Nanobody design against the flagellar protein FliJ

The target is FliJ, a helical protein of the bacterial flagellar export apparatus, and the binder is a 120-residue nanobody.

Target sequence: MNYIERIYSELVDLKGTVNILQIEMKEINSKFEDILIKIRETEFNVSQSVEMYKRLQEFLQERRLLRAQIEEMEVQYEILGGDEQLKKYEKALDFKEVKKDREFKKDKKYYRDKKYYNNFREDLKEKAIDLYHIV

Starting nanobody: QVQLQESGGGSVQAGGSLRLSCVASGSISNIIVTDWYRQAPGKQRELVAGIGKLGSTKYGDFVKGRFTISRDNAKNTVYLQMDSLKPEDTAVYYCAALVTDDGGGFDKYWGHGTQVTVSS

The predicted pose of the binder on its target:
Amino acid sequence: MNYIERIYSELVDLKGTVNILQIEMKEINSKFEDILIKIRETEFNVSQSVEMYKRLQEFLQERRLLRAQIEEMEVQYEILGGDEQLKKYEKALDFKEVKKDREFKKDKKYYRDKKYYNNFREDLKEKAIDLYHIV
Amino acid sequence: QVQLQESGGGSVQAGGSLRLSCVASGSISNIIVTDWYRQAPGKQRELVAGIGKLGSTKYGDFVKGRFTISRDNAKNTVYLQMDSLKPEDTAVYYCAALVTDDGGGFDKYWGHGTQVTVSS
């Protein structure tokens, strides 16, 4: 697996994880609204009030923790280029897959695939040259 | 630290079903997401399904409702039910767990993988 394929895989993983946690945040926020409705509509005795307070404290701590996890991962995803960078990798990998698929219909495909491959490598070469200007 | 063990792989005819299991051990209370990935020879690893700590799920686009991820918290086991299997589903399937640490960092732990082979 080359470096582009590895980085793409990590970006897909990170985006997927953020999506899962965001769905869980929506579920937590919905449960929070349900708790508020129950508090508004229910008369509690002292013992019930203590238990509801403890449940609310645990819920608020859990919600704060999840929000922090989402925020940290969202920052990492955006620093790595986010959706725009993910689309660039998808486009680059799509050209590579087209090249592999056309090997069955050799002859004229060979010359066409060689052109696409060379263009792809020239783009990477330019990016690598820019990176080495820093060193 | 988290250890993951996959099981349930094997060979099946197209249209058949398999259920994969991933048993977690060690510091499992810190797991926030458990995923299934797959990798076919010469292809990049791709997300199959994921399940969050609260049971929220996500699926790769190729799944199209054929696979279902679930969890049994009493057994610390995540399942992948695979139905309507196709030859293109042939791959090594990996369980992965994303774990948070006390410092706000994240670590990813991987199982050894289990082979799934779907014949025409």

Both chains are numbered sequentially, without an antibody numbering scheme. The site is a helical surface where the target's hydrophobic Ile20, Ile28 and Met73 lie among the acidic Asp13, Glu24 and Glu72. All structures and binding outcomes are computational estimates, and none has been measured. Mutations always refer to the nanobody, and each design is built on and compared with the best so far, called the reference.

Design 1. T100A and G104R alter two CDR3 residues that only graze the target's Gln69 and Glu72, respectively. Under these mutations, predicted binding is better, and both are carried forward. The new residues make equally light contact, so the contacts do not explain the gain, although a positive charge near Glu72 may help.

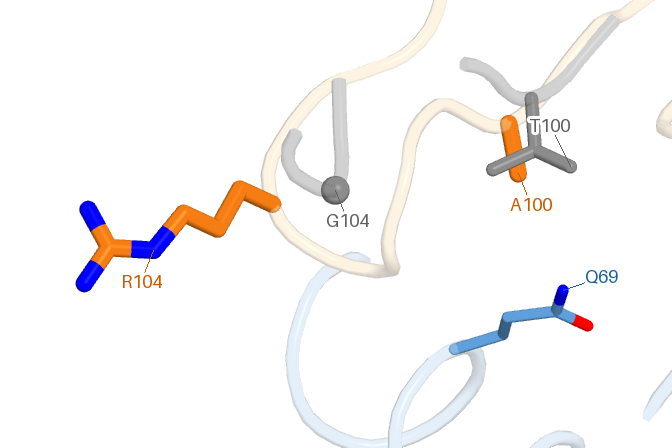
G104R and T100A near the target's Gln69, with old side chains in gray, new ones in orange and target residues in blue. Here and below, any dashes link polar atoms that lie close in one sampled model; the text goes by what most predictions agree on, which may be fewer bonds.

Design 2. I32F, D35S and K108R replace a CDR1 isoleucine brushing the target's Leu21, Gln69 and Met73, an aspartate close to the like-charged Asp13, and a CDR3 lysine salt-bridged to Asp13. The variant is predicted to perform worse than the reference. The pose shifts, Phe32 makes only light contact, and Arg108 hydrogen-bonds to the target's Thr17 instead. Losing the salt bridge may outweigh the relief from repulsion.

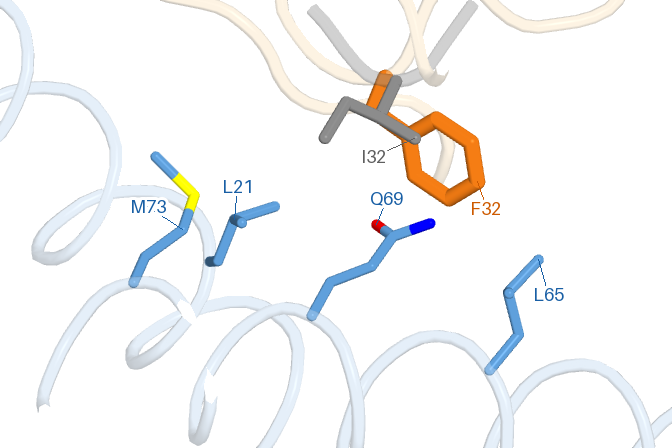
I32F with the target's Leu21, Leu65, Gln69 and Met73.

Design 3. I32V shortens the same isoleucine, while L98F enlarges a CDR3 leucine resting on the target's Thr17 and Met73. When both are made, predicted binding goes down. Val32 meets the target's Leu21, and Phe98 lies against Asp13 and Thr17, leaving Met73. The ring may fit poorly here, though its effect is not isolated.

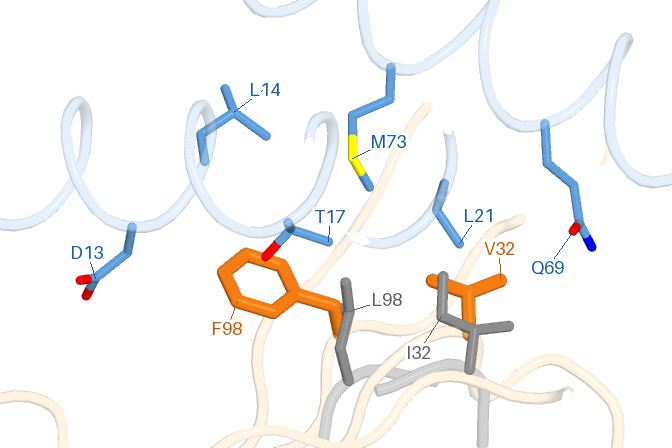
I32V and L98F with the target's Asp13, Thr17, Leu21 and Met73.

Design 4. G52A and K58R change CDR2, where the glycine skims the target's Ile20 and Glu24 and the lysine lies against Ile20. With this pair, predicted binding is far better, and the design becomes the reference. Ala52 sits against both Ile20 and Glu24, while Arg58 keeps Ile20 and hydrogen-bonds to the backbone of the target's Gly16. The methyl group probably fills a small gap as the guanidinium anchors the loop, but their contributions cannot be separated.

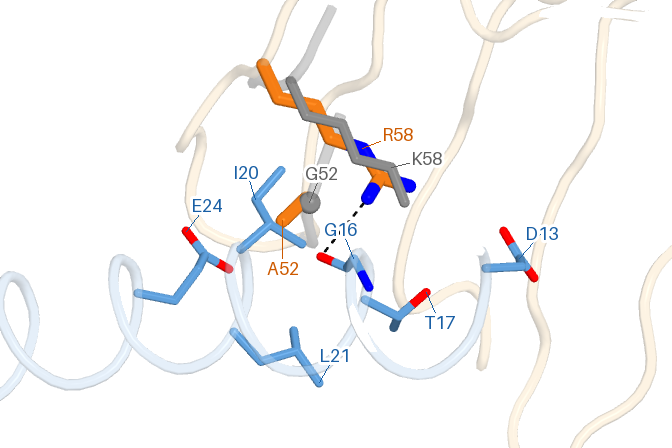
G52A and K58R with the target's Gly16, Ile20 and Glu24.

Design 5. T57P and R58Y replace that arginine and its neighbour, a threonine in faint contact with the target's Ile20. The variant is expected to perform far worse than the reference. No reliable complex emerges. Proline may distort the backbone, and tyrosine may be unable to reproduce the bond to Gly16.

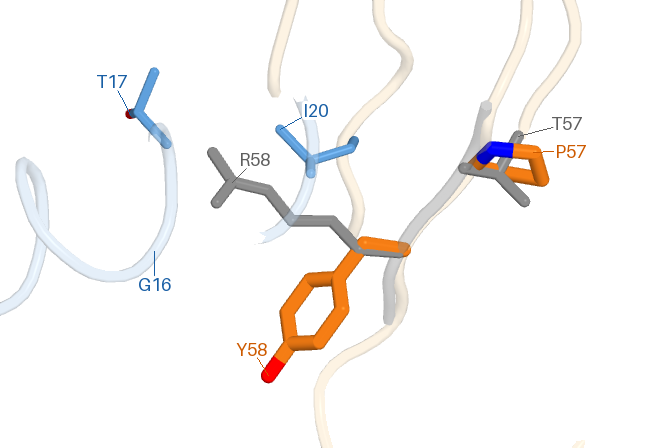
T57P and R58Y laid onto the reference pose, with the target's Gly16, Thr17 and Ile20.

Design 6. I32L changes a residue lying against the target's Leu21 and Gln69, and F106R replaces a CDR3 ring resting on Glu72 and Met73. If both are introduced, predicted binding stays about the same, and the reference stands. Leu32 preserves both contacts, whereas Arg106 finds no lasting partner. A new salt bridge from the nanobody's Lys53 to the target's Glu62 may compensate.

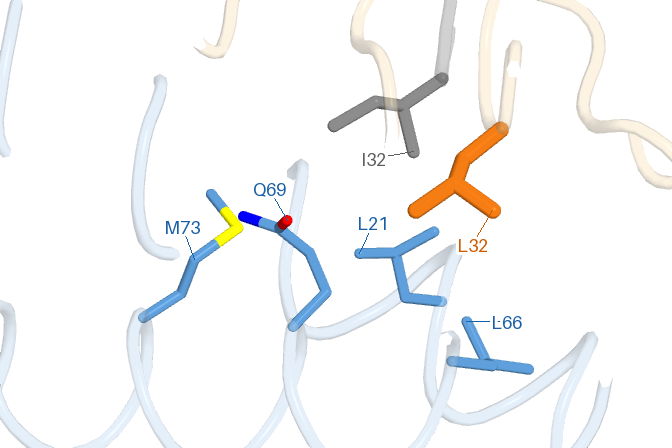
I32L with the target's Leu21, Gln69 and Met73.

Design 7. S56A alters a CDR2 serine that touches the target's Ile20 and hydrogen-bonds to Glu24 through both backbone and side chain, and F106S removes the ring from Glu72 and Met73. Under these mutations, modelled binding is worse. Ala56 keeps the backbone bond but has no hydroxyl to offer, and Ser106 only brushes the target. Since the ring was lost without net cost in design 6, the hydroxyl is a plausible cause.

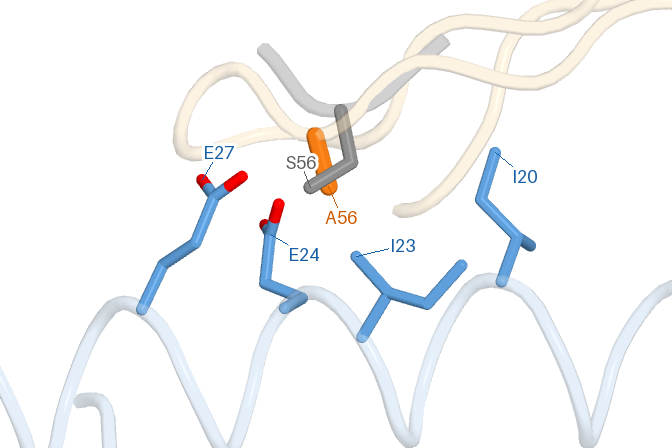
S56A with the target's Ile20, Ile23, Glu24 and Glu27.

Design 8. A52P and S56A alter two residues seated on the target's Ile20 and Glu24. R104K shortens an arginine that, in the current reference, forms a salt bridge with Glu72 and a backbone hydrogen bond to Gln76. The variant is predicted to fall far below the reference. Its placement is uncertain, perhaps because proline disrupts CDR2 on top of the loss of the hydroxyl.

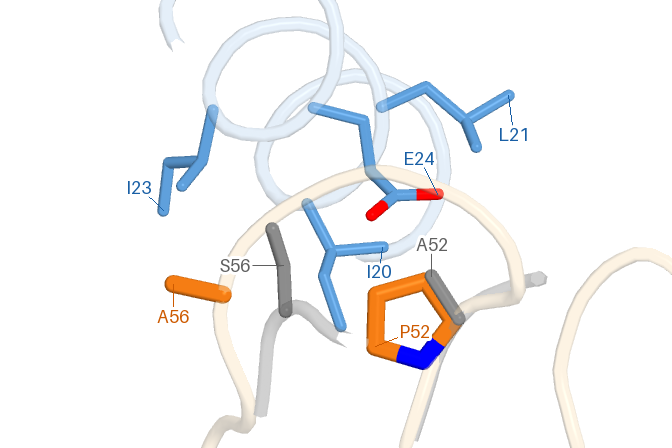
A52P and S56A laid onto the reference pose, with the target's Ile20 and Glu24.

Design 9. I32L returns with V33I and G105S. The nanobody's Ile32 touches the target's Leu21 and Gln69, Val33 grazes Thr17, Ile20 and Leu21, and Gly105 has no stable contact. With all three made, predicted binding goes up, giving a new reference. Leu32 retains Gln69, Ile33 settles against Ile20, and Ser105 still has no partner. Fuller hydrophobic cover of Ile20 is a likely, though not isolated, explanation.

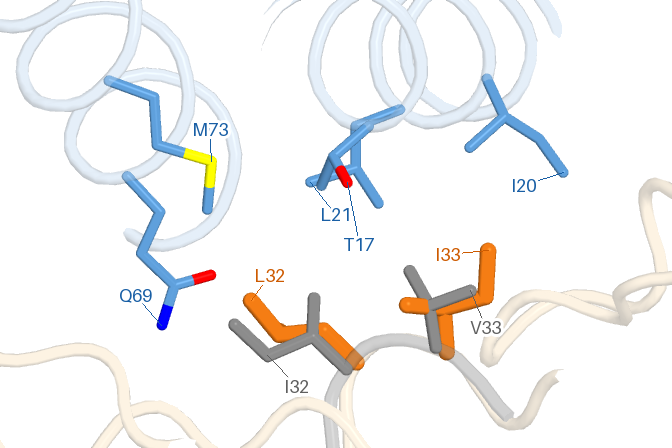
I32L and V33I with the target's Ile20, Leu21 and Gln69.

Design 10. S56T, G103K and F106Q alter the serine bonded to the target's Glu24, a CDR3 glycine skimming Glu72, and the ring covering Gln69, Glu72 and Met73. Under this combination, predicted binding is essentially unaffected, and the reference is retained. Thr56 preserves both bonds to Glu24, Lys103 makes no stable contact, and Gln106 hydrogen-bonds to Gln69 and Gln76 while touching Met73. Polar contacts can apparently substitute for the ring.

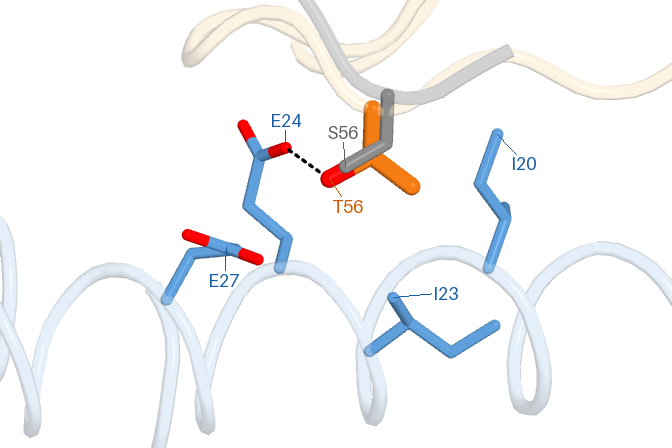
S56T with the target's Ile20, Ile23 and Glu24.

Design 11. L54G removes a CDR2 side chain lying on the target's Glu24 and Ile28. R104E reverses the charge of a residue engaging Glu72, Gln76 and now Leu131, and F106T replaces the nearby ring. The variant is expected to perform worse than the reference. The pose moves, Gly54 loses Ile28, Glu104 only grazes Glu72, and Thr106 engages Gln69 alone. Lost packing and repulsion from Glu72 may both contribute.

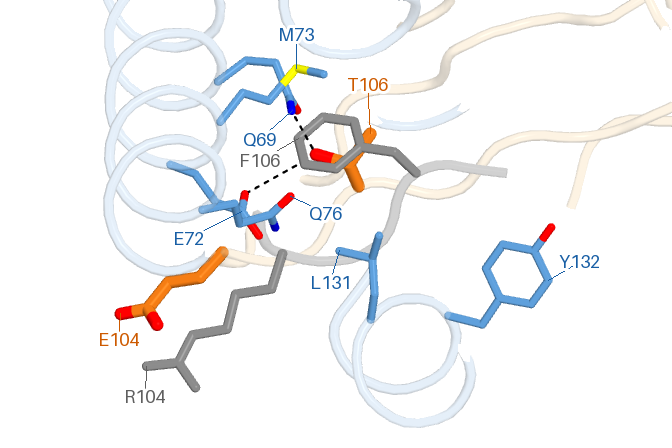
R104E and F106T with the target's Gln69, Glu72, Met73, Gln76 and Leu131.

Design 12. L54R, L98N and G103H replace the leucines on the target's Ile28 and Thr17 and the glycine near Glu72. If these are made, modelled binding goes down. Arg54 keeps the leucine's contacts and forms a salt bridge with the target's Glu62, but also approaches the positive Lys31. Neither Asn98 nor His103 holds a contact, and the nanobody's Gly55 loses its bond to Glu24, losses that may outweigh the new bridge.

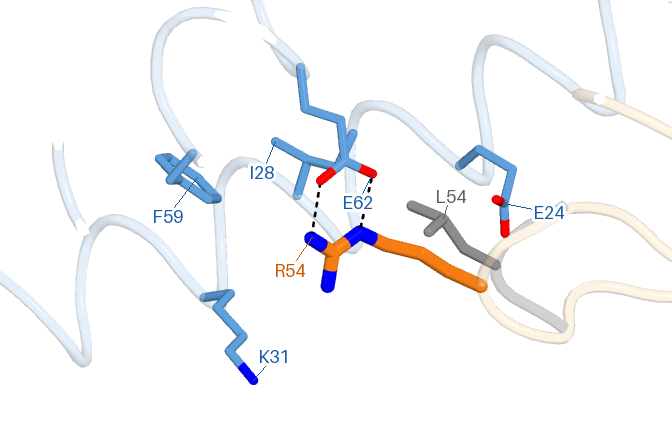
L54R with the target's Glu24, Ile28, Lys31 and Glu62.

Design 13. G50D changes a CDR2 glycine with no lasting target contact, S56L the serine bonded to Glu24, and R104S the arginine spanning Glu72, Gln76 and Leu131. Under these mutations, predicted binding is far worse. No dependable pose is found, plausibly because two polar anchors are removed while negative charge is added beside an acidic site.

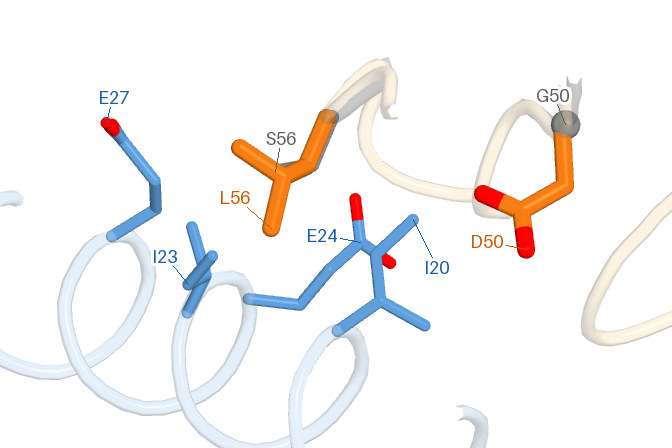
G50D and S56L laid onto the reference pose, with the target's Ile20, Ile23 and Glu24.

Design 14. L54R and G55S change adjacent residues whose backbones hydrogen-bond to the target's Glu24, the leucine also touching Ile28. The variant is predicted to perform on par with the reference, which remains in place. These contacts survive and Arg54 again pairs with the target's Glu62, although the nanobody's Lys53 loses its bond to Glu24. Arginine thus seems tolerable here, pointing to the other mutations in design 12.

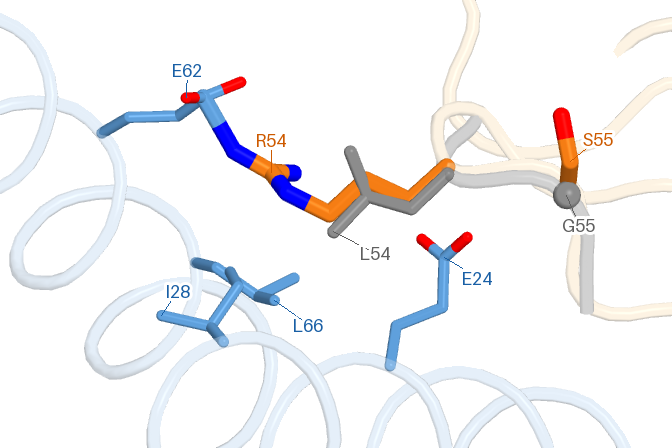
L54R and G55S with the target's Glu24, Ile28 and Glu62.

Design 15. G55S is now paired with R58G, which removes the side chain reaching the target's Gly16 and Ile20. When both are made, predicted binding drops sharply. Gly58 only brushes Ile20, the nanobody's Ala52 and Ser56 also lose that residue, and Ser55 no longer bonds to Glu24. Because G55S was tolerated in design 14, removal of the arginine is the likelier cause.

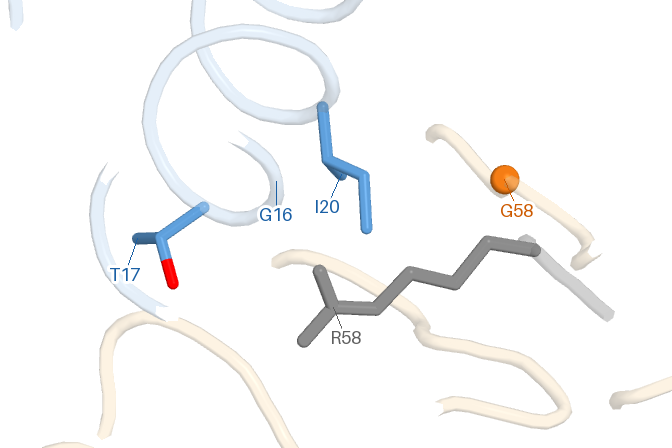
R58G with the target's Gly16, Thr17 and Ile20.

Design 16. S56W and L98D replace the serine on the target's Ile20 and Glu24 and the leucine on Thr17. With this pair, expected binding is far worse. The nanobody cannot be placed with confidence. Tryptophan is probably too bulky for the serine's niche, and aspartate may be repelled by the target's Asp13.

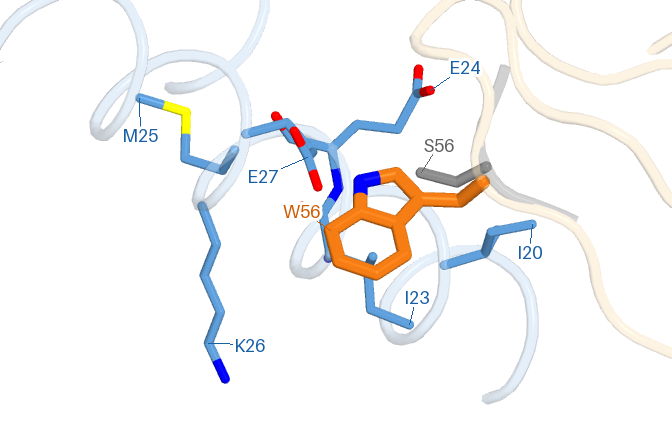
S56W laid onto the reference pose, with the target's Ile20, Ile23, Glu24 and Glu27.

Design 17. G55T and S56T alter two residues bonded to the target's Glu24, while L98F enlarges the leucine on Thr17. The variant is predicted to perform worse than the reference. Both threonines lack the backbone bond to Glu24, although Thr56 keeps its side-chain bond. Phe98 adds contacts with Gln69 and Met73, but the nanobody's Arg104 loses Glu72 and Gln76. As Thr56 kept both bonds in design 10, branching at position 55 may be what strains the loop.

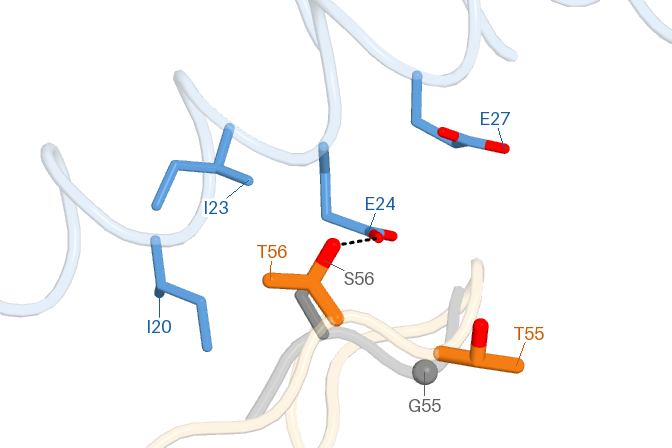
G55T and S56T with the target's Ile20, Ile23 and Glu24.

The best overall is design 9, which carries I32L, V33I, G52A, K58R, T100A, G104R and G105S. Its interface is modelled with confidence, and it is predicted to bind far better than the starting nanobody.

Final nanobody: QVQLQESGGGSVQAGGSLRLSCVASGSISNILITDWYRQAPGKQRELVAGIAKLGSTRYGDFVKGRFTISRDNAKNTVYLQMDSLKPEDTAVYYCAALVADDGRSFDKYWGHGTQVTVSS

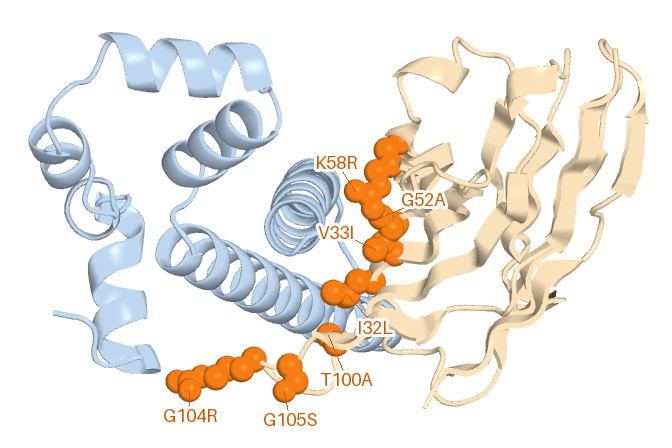
The final complex, with the target in pale blue, the nanobody in pale orange and the side chains that differ from the start as orange spheres.

The predictions favor a binder anchored by CDR2. The backbone of nanobody residues 53 to 56 bonds to the target's Glu24, supported by a small hydroxyl-bearing residue at 56, while Ile33, Ala52 and Arg58 cover the target's Ile20 and Arg58 also bonds to Gly16. Position 54 suits a side chain long enough to reach Ile28, either leucine or arginine. Elsewhere, the favored designs have leucine at 32 against Gln69, leucine at 98 against Thr17, arginine at 104 beside Glu72, and Tyr37 and Lys108 engaging Asp13. Position 106 is more permissive, accepting phenylalanine, glutamine or arginine in the combinations tried.

Because every design combines mutations, what to avoid is inferred. The predictions disfavor proline in CDR2, branching at 55, bulk or loss of the hydroxyl at 56, replacement of Arg58 by tyrosine or glycine, aromatic or polar residues at 98, and added negative charge facing this acidic surface.